A tyrosine, the first of an adjacent pair in a strand, stands out among the helices and loops of this site. The target is a TIR domain-containing protein from an unclassified Desulfosporosinus, possibly just one domain of it.

Target sequence: MINIFLAYCSKDKTLFATILDNLQPLSKCCEFWYYNQDSDPITMDEIIKTKLPRTDLFVVFITNNSLNSDHIQREIFEAKNLSKEICPIIIDNSITANSDARIPEFINSIYYASPPINAIQIIEDELEKINVLR

Starting minibinder, 64 residues: SSSTRNPDGGLTEEEREALKEILRQAYRLARKGMRRFPDDREIHAALRAYARAVLRTVRALLRQ

This is the structural model for those sequences.
């Protein structure tokens, strides 16, 4: 089972919920993990020790909120430190260029999902690539 | 010249790895192109289509 970490800023929770609902057809092919504020709290140390190591694909939804979030920036950095495949997806019209200075320099690919529910197409392609390459 | 064949007539491990490397290279090119031309939505669409076509081709060949 392919494990997908979905990173999003809590300020984007309504938009993320819409995207997540649209991603549900893929759950037969993968296991999604994301921070759920309605469940038990999890620390950054627990994320690094328990969630990131099992991750096959680290997806981050890029918005002005997520780029300004210390929590999200830390998750991206730690996914890089663990050599995880990182899939950054811009879902916010306020981000006008893929090379925004707030995007970490080690990010070497960036996708757009417009409308944001098109993120499923990007994630499905990445899942298929992972399955072929393993 | 002839190459080493699998006993069952399928692809060798060397052939399979070569196909996977072709796929890795296609995605690397697409990612570099999208980063290099960050605001060109038409180029992005073309690079994604190219990478997806390579993916489908490699997948079909690896079923041999």
């Amino acid at each position: 089972m392919i494990n997908i970490f979905l990173a999003y800023c809590s300020k984007d929770k309504t938009l993320f919920a819409t995207i997540l609902d649209n991603l549900q057809p893929l759950s037969k092919c993968c296991e999604f993990w994301y921070y759920n504020q309605d469940s038990d709290p999890i620390t950054m140390d627990e994320i690094i020790k328990t969630k990131l190591p099992r991750t096959d694909l680290f997806v981050v939804f890029i918005t002005n909120n997520s780029l300004n979030s210390d929590h999200i920036q830390r998750e991206i950095f730690e996914a890089k430190n663990l050599s995880k495949e990182i899939c950054p997806i811009i879902i916010d019209n306020s981000i006008t260029a893929n090379s925004d200075a707030r995007i970490p320099e080690f990010i070497n690919s960036i996708y757009y999902a417009s409308p944001p529910i098109n993120a499923i197409q990007i994630i499905e392609d990445e899942l298929e690539k992972i399955n072929v390459l393993r | 010249s002839s190459s080493t064949r699998n006993p069952d007539g399928g692809l060798t491990e060397e052939e399979r790895e070569a196909l996977k490397e072709i796929l890795r290279q296609a995605y690397r090119l697409a990612r570099k192109g999208m980063r290099r031309f960050p605001d060109d939505r038409e180029i992005h669409a073309a690079l994604r289509a190219y990478a997806r076509a390579v993916l489908r081709t490699v997948r079909a060949l690896l079923r041999q």

Every structure and outcome here is computed, and none is measured. Target residues are marked as such; all others are the binder's.

Problem 1. Arg24 in helix 1 rests on target Leu133, and Arg52 in helix 2 forms a salt bridge with target Asp125. What does Arg24→Ile/Arg52→Tyr do?

Solution. It comes out far behind the start in the prediction, with no reliable placement. Tyrosine cannot keep the salt bridge, a possible cause, though neither edit is isolated.

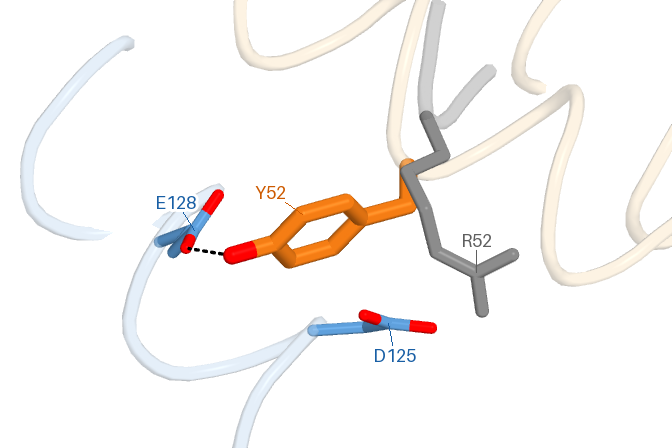
Arg52→Tyr near target Asp125 and Glu128, with the old side chain gray, the new orange and target residues blue. Dashes in these pictures mark polar contacts in a single prediction; a bond that most other predictions lack is treated as absent in the text.

Problem 2. In helix 1, Arg31 pairs with target Glu85 and touches target Ser109 near target Lys129, while Met34 has no steady contact. In helix 2, Arg59 meets target Glu128 and Val132. How does Arg31→Asp/Met34→Arg/Arg59→Lys fare?

Solution. The calculation favors it, making it the working design. Asp31 hydrogen-bonds to target Ser109, Arg34 to target Ser109 and Tyr111, and Lys59 keeps a salt bridge with target Glu128. The new bonds and reduced repulsion from target Lys129 may both help.

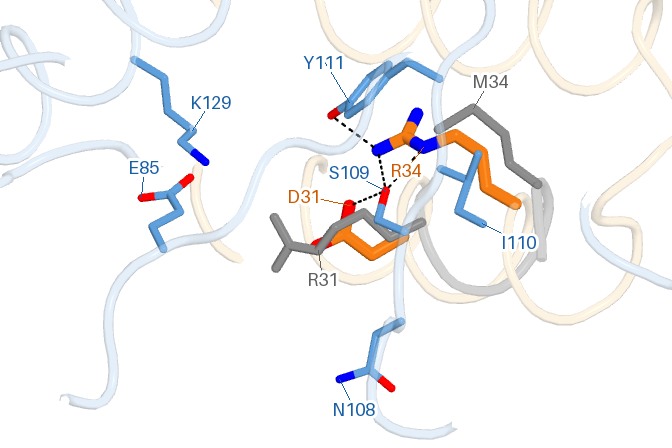
Arg31→Asp/Met34→Arg near target Glu85, Ser109, Tyr111 and Lys129.

Problem 3. Arg34 bonds to target Ser109 and Tyr111. In helix 2, Arg41 lies against target Tyr112, and Leu55 against target Asp125, Glu128 and Val132. What follows from Arg34→Glu/Arg41→Lys/Leu55→Phe?

Solution. A large predicted loss follows, leaving the placement uncertain. Charge reversal at 34 or bulk at 55 could be responsible.

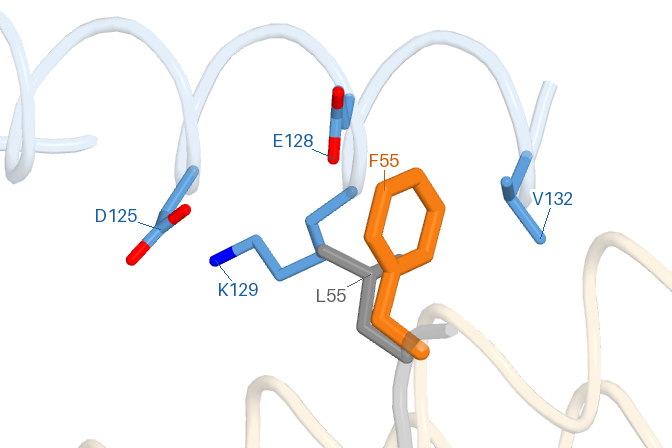
Leu55→Phe overlaid on the earlier pose, near target Asp125, Glu128, Lys129 and Val132.

Problem 4. Tyr27 in helix 1 touches target Lys129, Arg48 in helix 2 pairs with target Asp125, and Leu55 lies against the same target helix. Does Tyr27→Lys/Arg48→Tyr/Leu55→His help?

Solution. It is far inferior by the score and has no dependable pose. Lys27 may repel target Lys129, and polar histidine may replace leucine poorly.

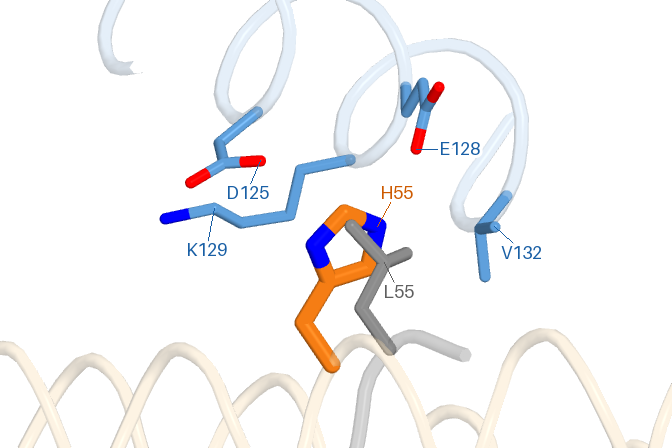
Leu55→His beside target Asp125, Glu128, Lys129 and Val132.

Problem 5. Loop residue Asn6 has no lasting contact, and Arg48 pairs with target Asp125. What about Asn6→Leu/Arg48→Asn?

Solution. This step is a predicted gain, and both edits stay. Asn48 lies against target Tyr111, while Leu6 finds no steady partner. The contacts do not clearly explain why giving up a salt bridge pays, or which edit matters.

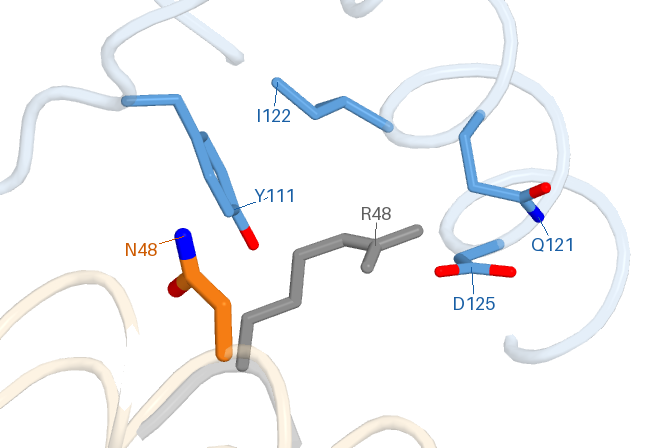
Arg48→Asn near target Tyr111, Gln121, Ile122 and Asp125.

Problem 6. Pro38, in the loop between the helices, touches target Asn98, and its backbone hydrogen-bonds to target Tyr112. How does Pro38→Ala compare?

Solution. It comes out ahead in the prediction and joins the working design. Ala38 keeps the bond and touches target Ala97. Leu23 reaches target Lys129 and Arg34 target Ile110, although Asn48 leaves target Tyr111. Removing proline's rigid ring may let the loop settle better.

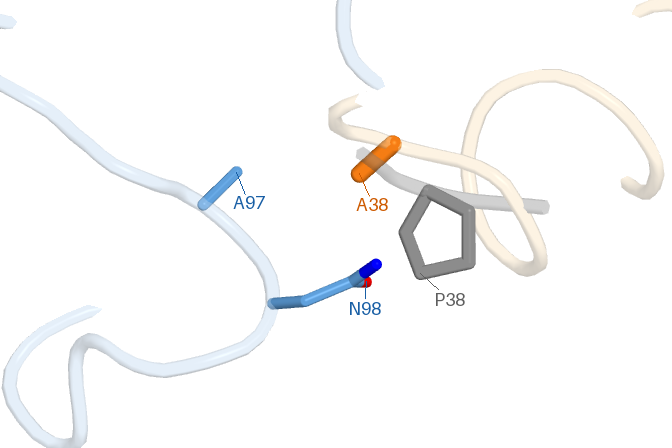
Pro38→Ala beside target Ala97 and Asn98.

Problem 7. Lys20 in helix 1 touches target Leu133 and bonds to the backbone of target Arg134. Arg34 spans target Ser109 to Tyr111, and Leu55 meets the target helix bearing Val132. What does Lys20→Arg/Arg34→Met/Leu55→Pro bring?

Solution. The calculation strongly disfavors it and cannot place it reliably. Proline may disrupt helix 2, and methionine lacks arginine's hydrogen-bond donors.

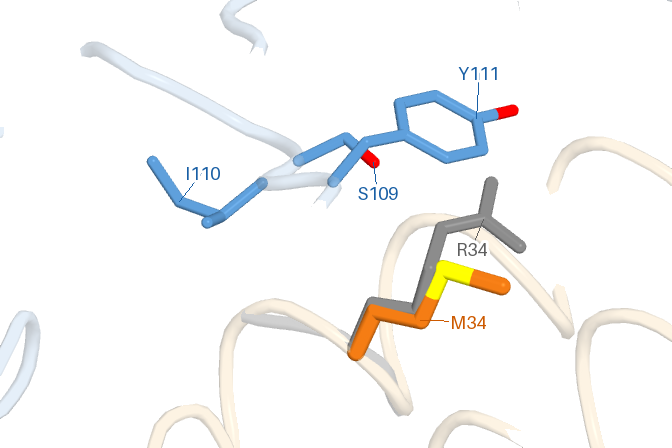
Arg34→Met overlaid on the earlier pose, near target Ser109, Ile110 and Tyr111.

Problem 8. Arg34 bonds to target Ser109 and Tyr111 while lying against target Ile110 and Tyr111. What does Arg34→Met do alone?

Solution. The predicted loss is large. Met34 still touches target Tyr111 but makes neither hydrogen bond, and Asp31 loses its bond to target Ser109. Packing alone appears insufficient here.

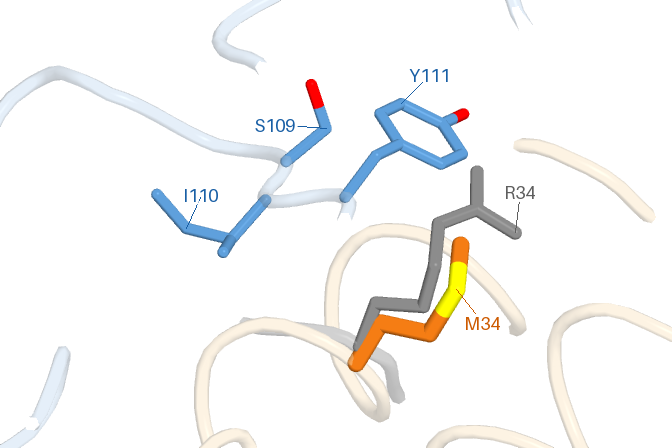
Arg34→Met beside target Ser109, Ile110 and Tyr111.

Problem 9. Tyr27 rests on target Lys129, and loop residue Phe37 grazes target Asn98. Is Tyr27→Glu/Phe37→Leu an improvement?

Solution. It falls far behind in the prediction. Glu27 touches target Lys129 without forming a salt bridge, Leu37 has no steady contact, and Asp39 loses its bond to the backbone of target Ala97. Either aromatic ring may have supported the interface.

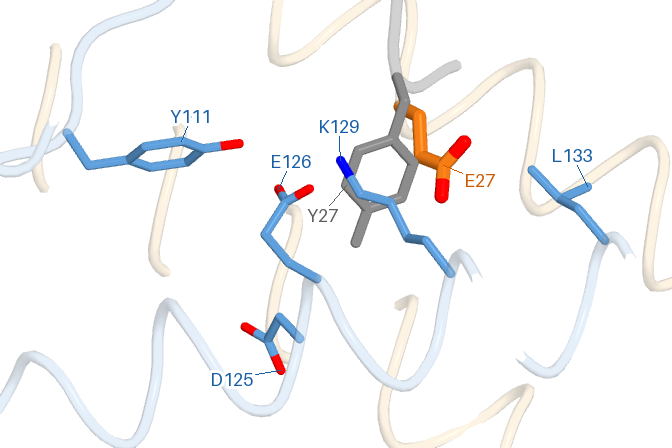
Tyr27→Glu near target Tyr111, Glu126, Lys129 and Leu133.

Problem 10. Arg34 bonds to target Ser109 and Tyr111, and Arg52 pairs with target Asp125. Where does Arg34→Ile/Arg52→Asn land?

Solution. By the score it is far inferior, with no trustworthy pose. Isoleucine's side chain cannot hydrogen-bond and asparagine is uncharged, so two polar anchors probably go together.

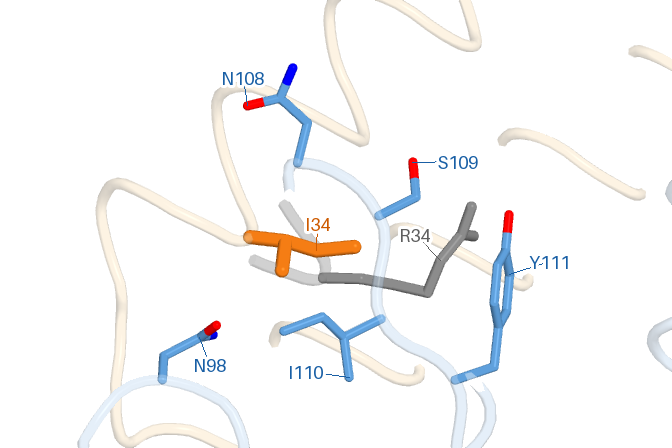
Arg34→Ile near target Ser109, Ile110 and Tyr111.

Problem 11. Arg34 lies along target Ser109, Ile110 and Tyr111. What happens with Arg34→Lys, which keeps the charge?

Solution. The calculation strongly disfavors it. Lys34 bonds to target Ser109 but loses target Ile110 and Tyr111. Arginine's flat guanidinium group, with several donors, seems to offer more than charge.

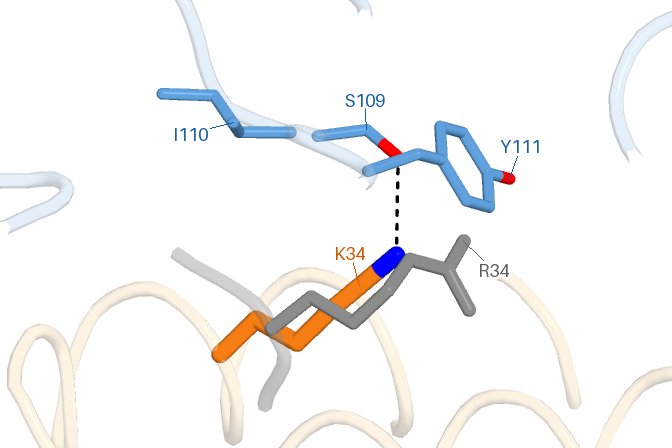
Arg34→Lys beside target Ser109, Ile110 and Tyr111.

Problem 12. Ala38 meets target Ala97 and Tyr112, Arg41 also meets target Tyr112, and Leu62 in helix 2 brushes target Val132. How does Ala38→Lys/Arg41→Lys/Leu62→Phe do?

Solution. It brings a large predicted loss and no convincing placement. Lys38 might crowd the target near Ala97, but any of the edits could contribute.

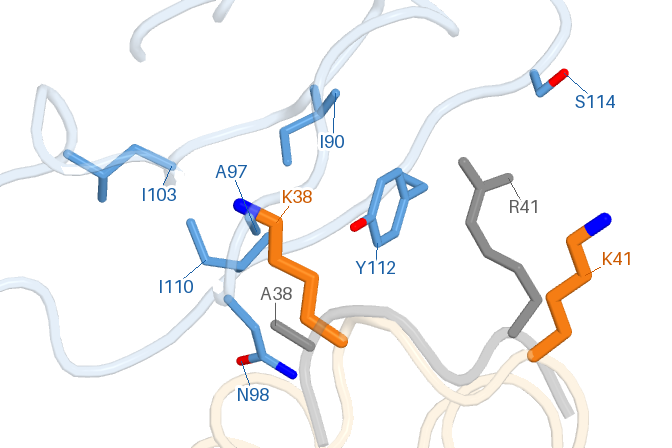
Ala38→Lys/Arg41→Lys overlaid on the earlier pose, near target Ala97, Asn98 and Tyr112.

Problem 13. Asp31 bonds to target Ser109 near the like-charged target Glu126, and Lys59 meets target Glu128 and Val132. What does reverting both, Asp31→Arg/Lys59→Arg, yield?

Solution. The variant comes out behind in the prediction. Arg59 keeps the same contacts, whereas Arg31 loses the hydrogen bond and sits near positive target Lys129. Position 31 is thus the likelier cause, though it is not isolated.

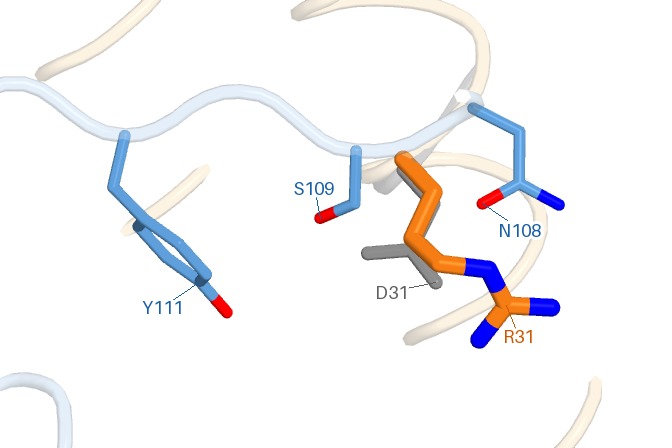
Asp31→Arg near target Asn108, Ser109 and Tyr111.

Problem 14. Asp31 and Arg34 both bond to target Ser109, and Arg36 in helix 1 skims target Asn98. What comes of Asp31→Asn/Arg34→Lys/Arg36→Gln?

Solution. It is far inferior by the score. Asn31 keeps its bond, Lys34 bonds only to the backbone of target Ile110, and Gln36 has no steady partner. Arg35 and Ala38 also lose hydrogen bonds. Step 11 suggests that Lys34 could suffice for the loss.

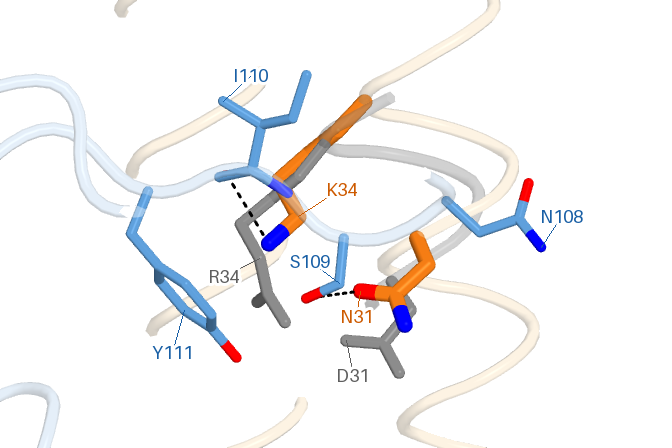
Asp31→Asn/Arg34→Lys near target Asn108, Ser109, Ile110 and Tyr111.

Problem 15. Arg24 touches target Leu133, Tyr27 target Lys129, and Arg34 target Ser109 to Tyr111. How does Arg24→Glu/Tyr27→Ala/Arg34→Asn compare?

Solution. The prediction puts it far behind. All three new side chains only graze the target, probably because they are too short.

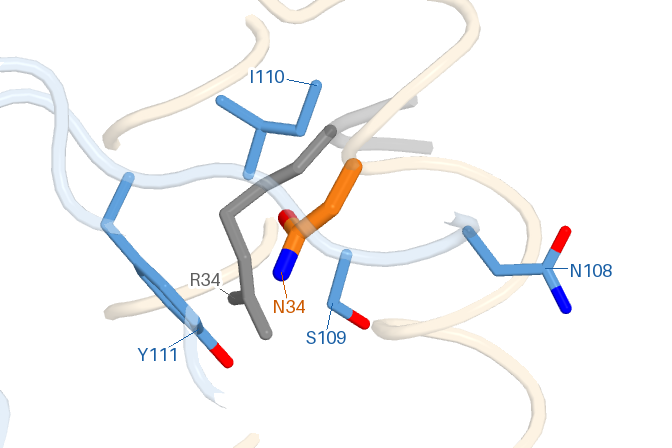
Arg34→Asn near target Asn108, Ser109, Ile110 and Tyr111.

Problem 16. Arg34 bonds to target Ser109 and Tyr111, while Arg36 just reaches target Asn98. What is the effect of Arg34→Ala/Arg36→Gln?

Solution. A large predicted loss results. Neither new residue holds a contact, and given steps 8 and 11, removing Arg34 is the likelier cause.

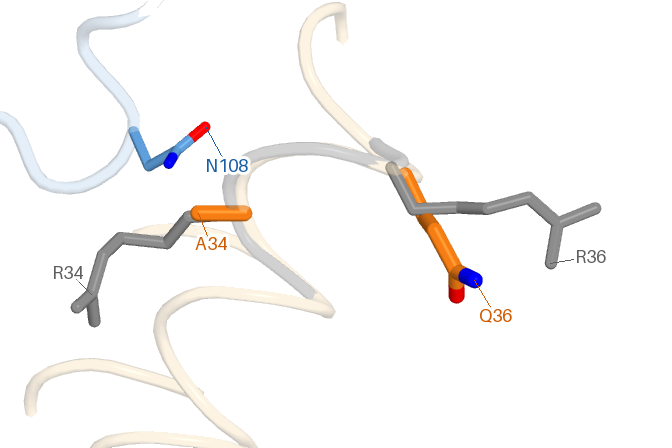
Arg34→Ala/Arg36→Gln near target Asn108, with the earlier binder overlaid on the new pose.

Problem 17. Leu55 nestles against target Asp125, Glu128, Lys129 and Val132. Does changing to its isomer, Leu55→Ile, matter?

Solution. It is strongly disfavored by the calculation. Ile55 keeps target Glu128 and Lys129 but loses target Asp125 and Val132. Branching nearer the backbone probably fits this surface less well.

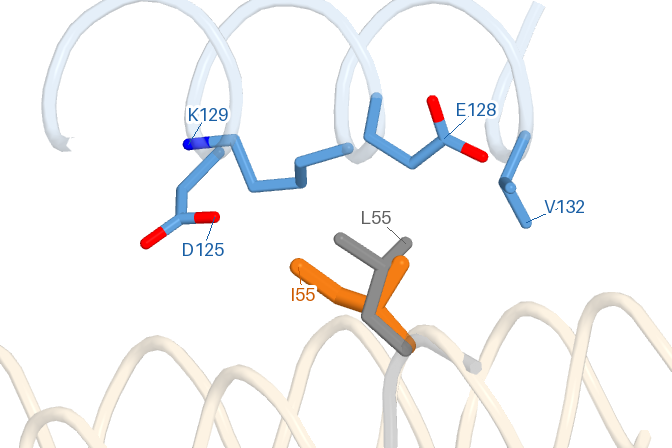
Leu55→Ile beside target Asp125, Glu128, Lys129 and Val132.

The best design is the working design from step 6, carrying Asn6→Leu/Arg31→Asp/Met34→Arg/Pro38→Ala/Arg48→Asn/Arg59→Lys. It is far ahead of the start in the prediction, with a confidently modelled interface.

Final sequence: SSSTRLPDGGLTEEEREALKEILRQAYRLADKGRRRFADDREIHAALNAYARAVLRTVKALLRQ

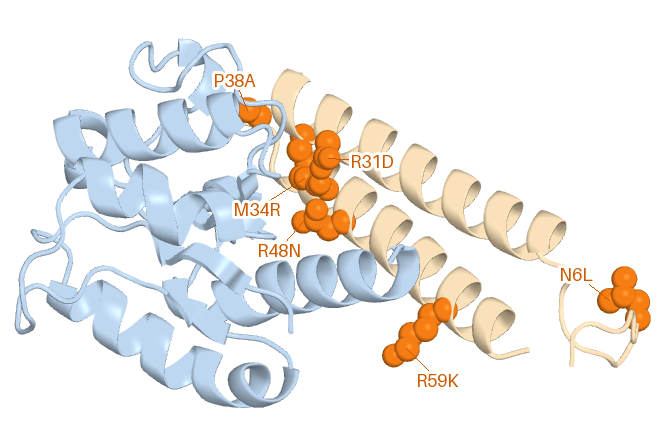
The final complex, with the target pale blue, the binder pale orange and side chains that differ from the start as orange spheres.

The predictions most clearly favor arginine at binder position 34, bonding and packing along target Ser109 to Tyr111, and leucine at 55, fitted against the target helix from Asp125 to Val132. They prefer alanine to proline at 38, beside Asp39 and its hydrogen bonds to target Ala97, Asn98 and Tyr112. Combined edits give weaker support to aspartate at 31, tyrosine at 27 and a positive residue at 52 facing target Asp125. Lysine or arginine at 59 pairs with target Glu128, while Lys20, Leu23 and Arg24 cover target Leu133. The calculations argue against replacing Arg34 or Leu55, even with close relatives, and more tentatively against placing positive charge near target Lys129.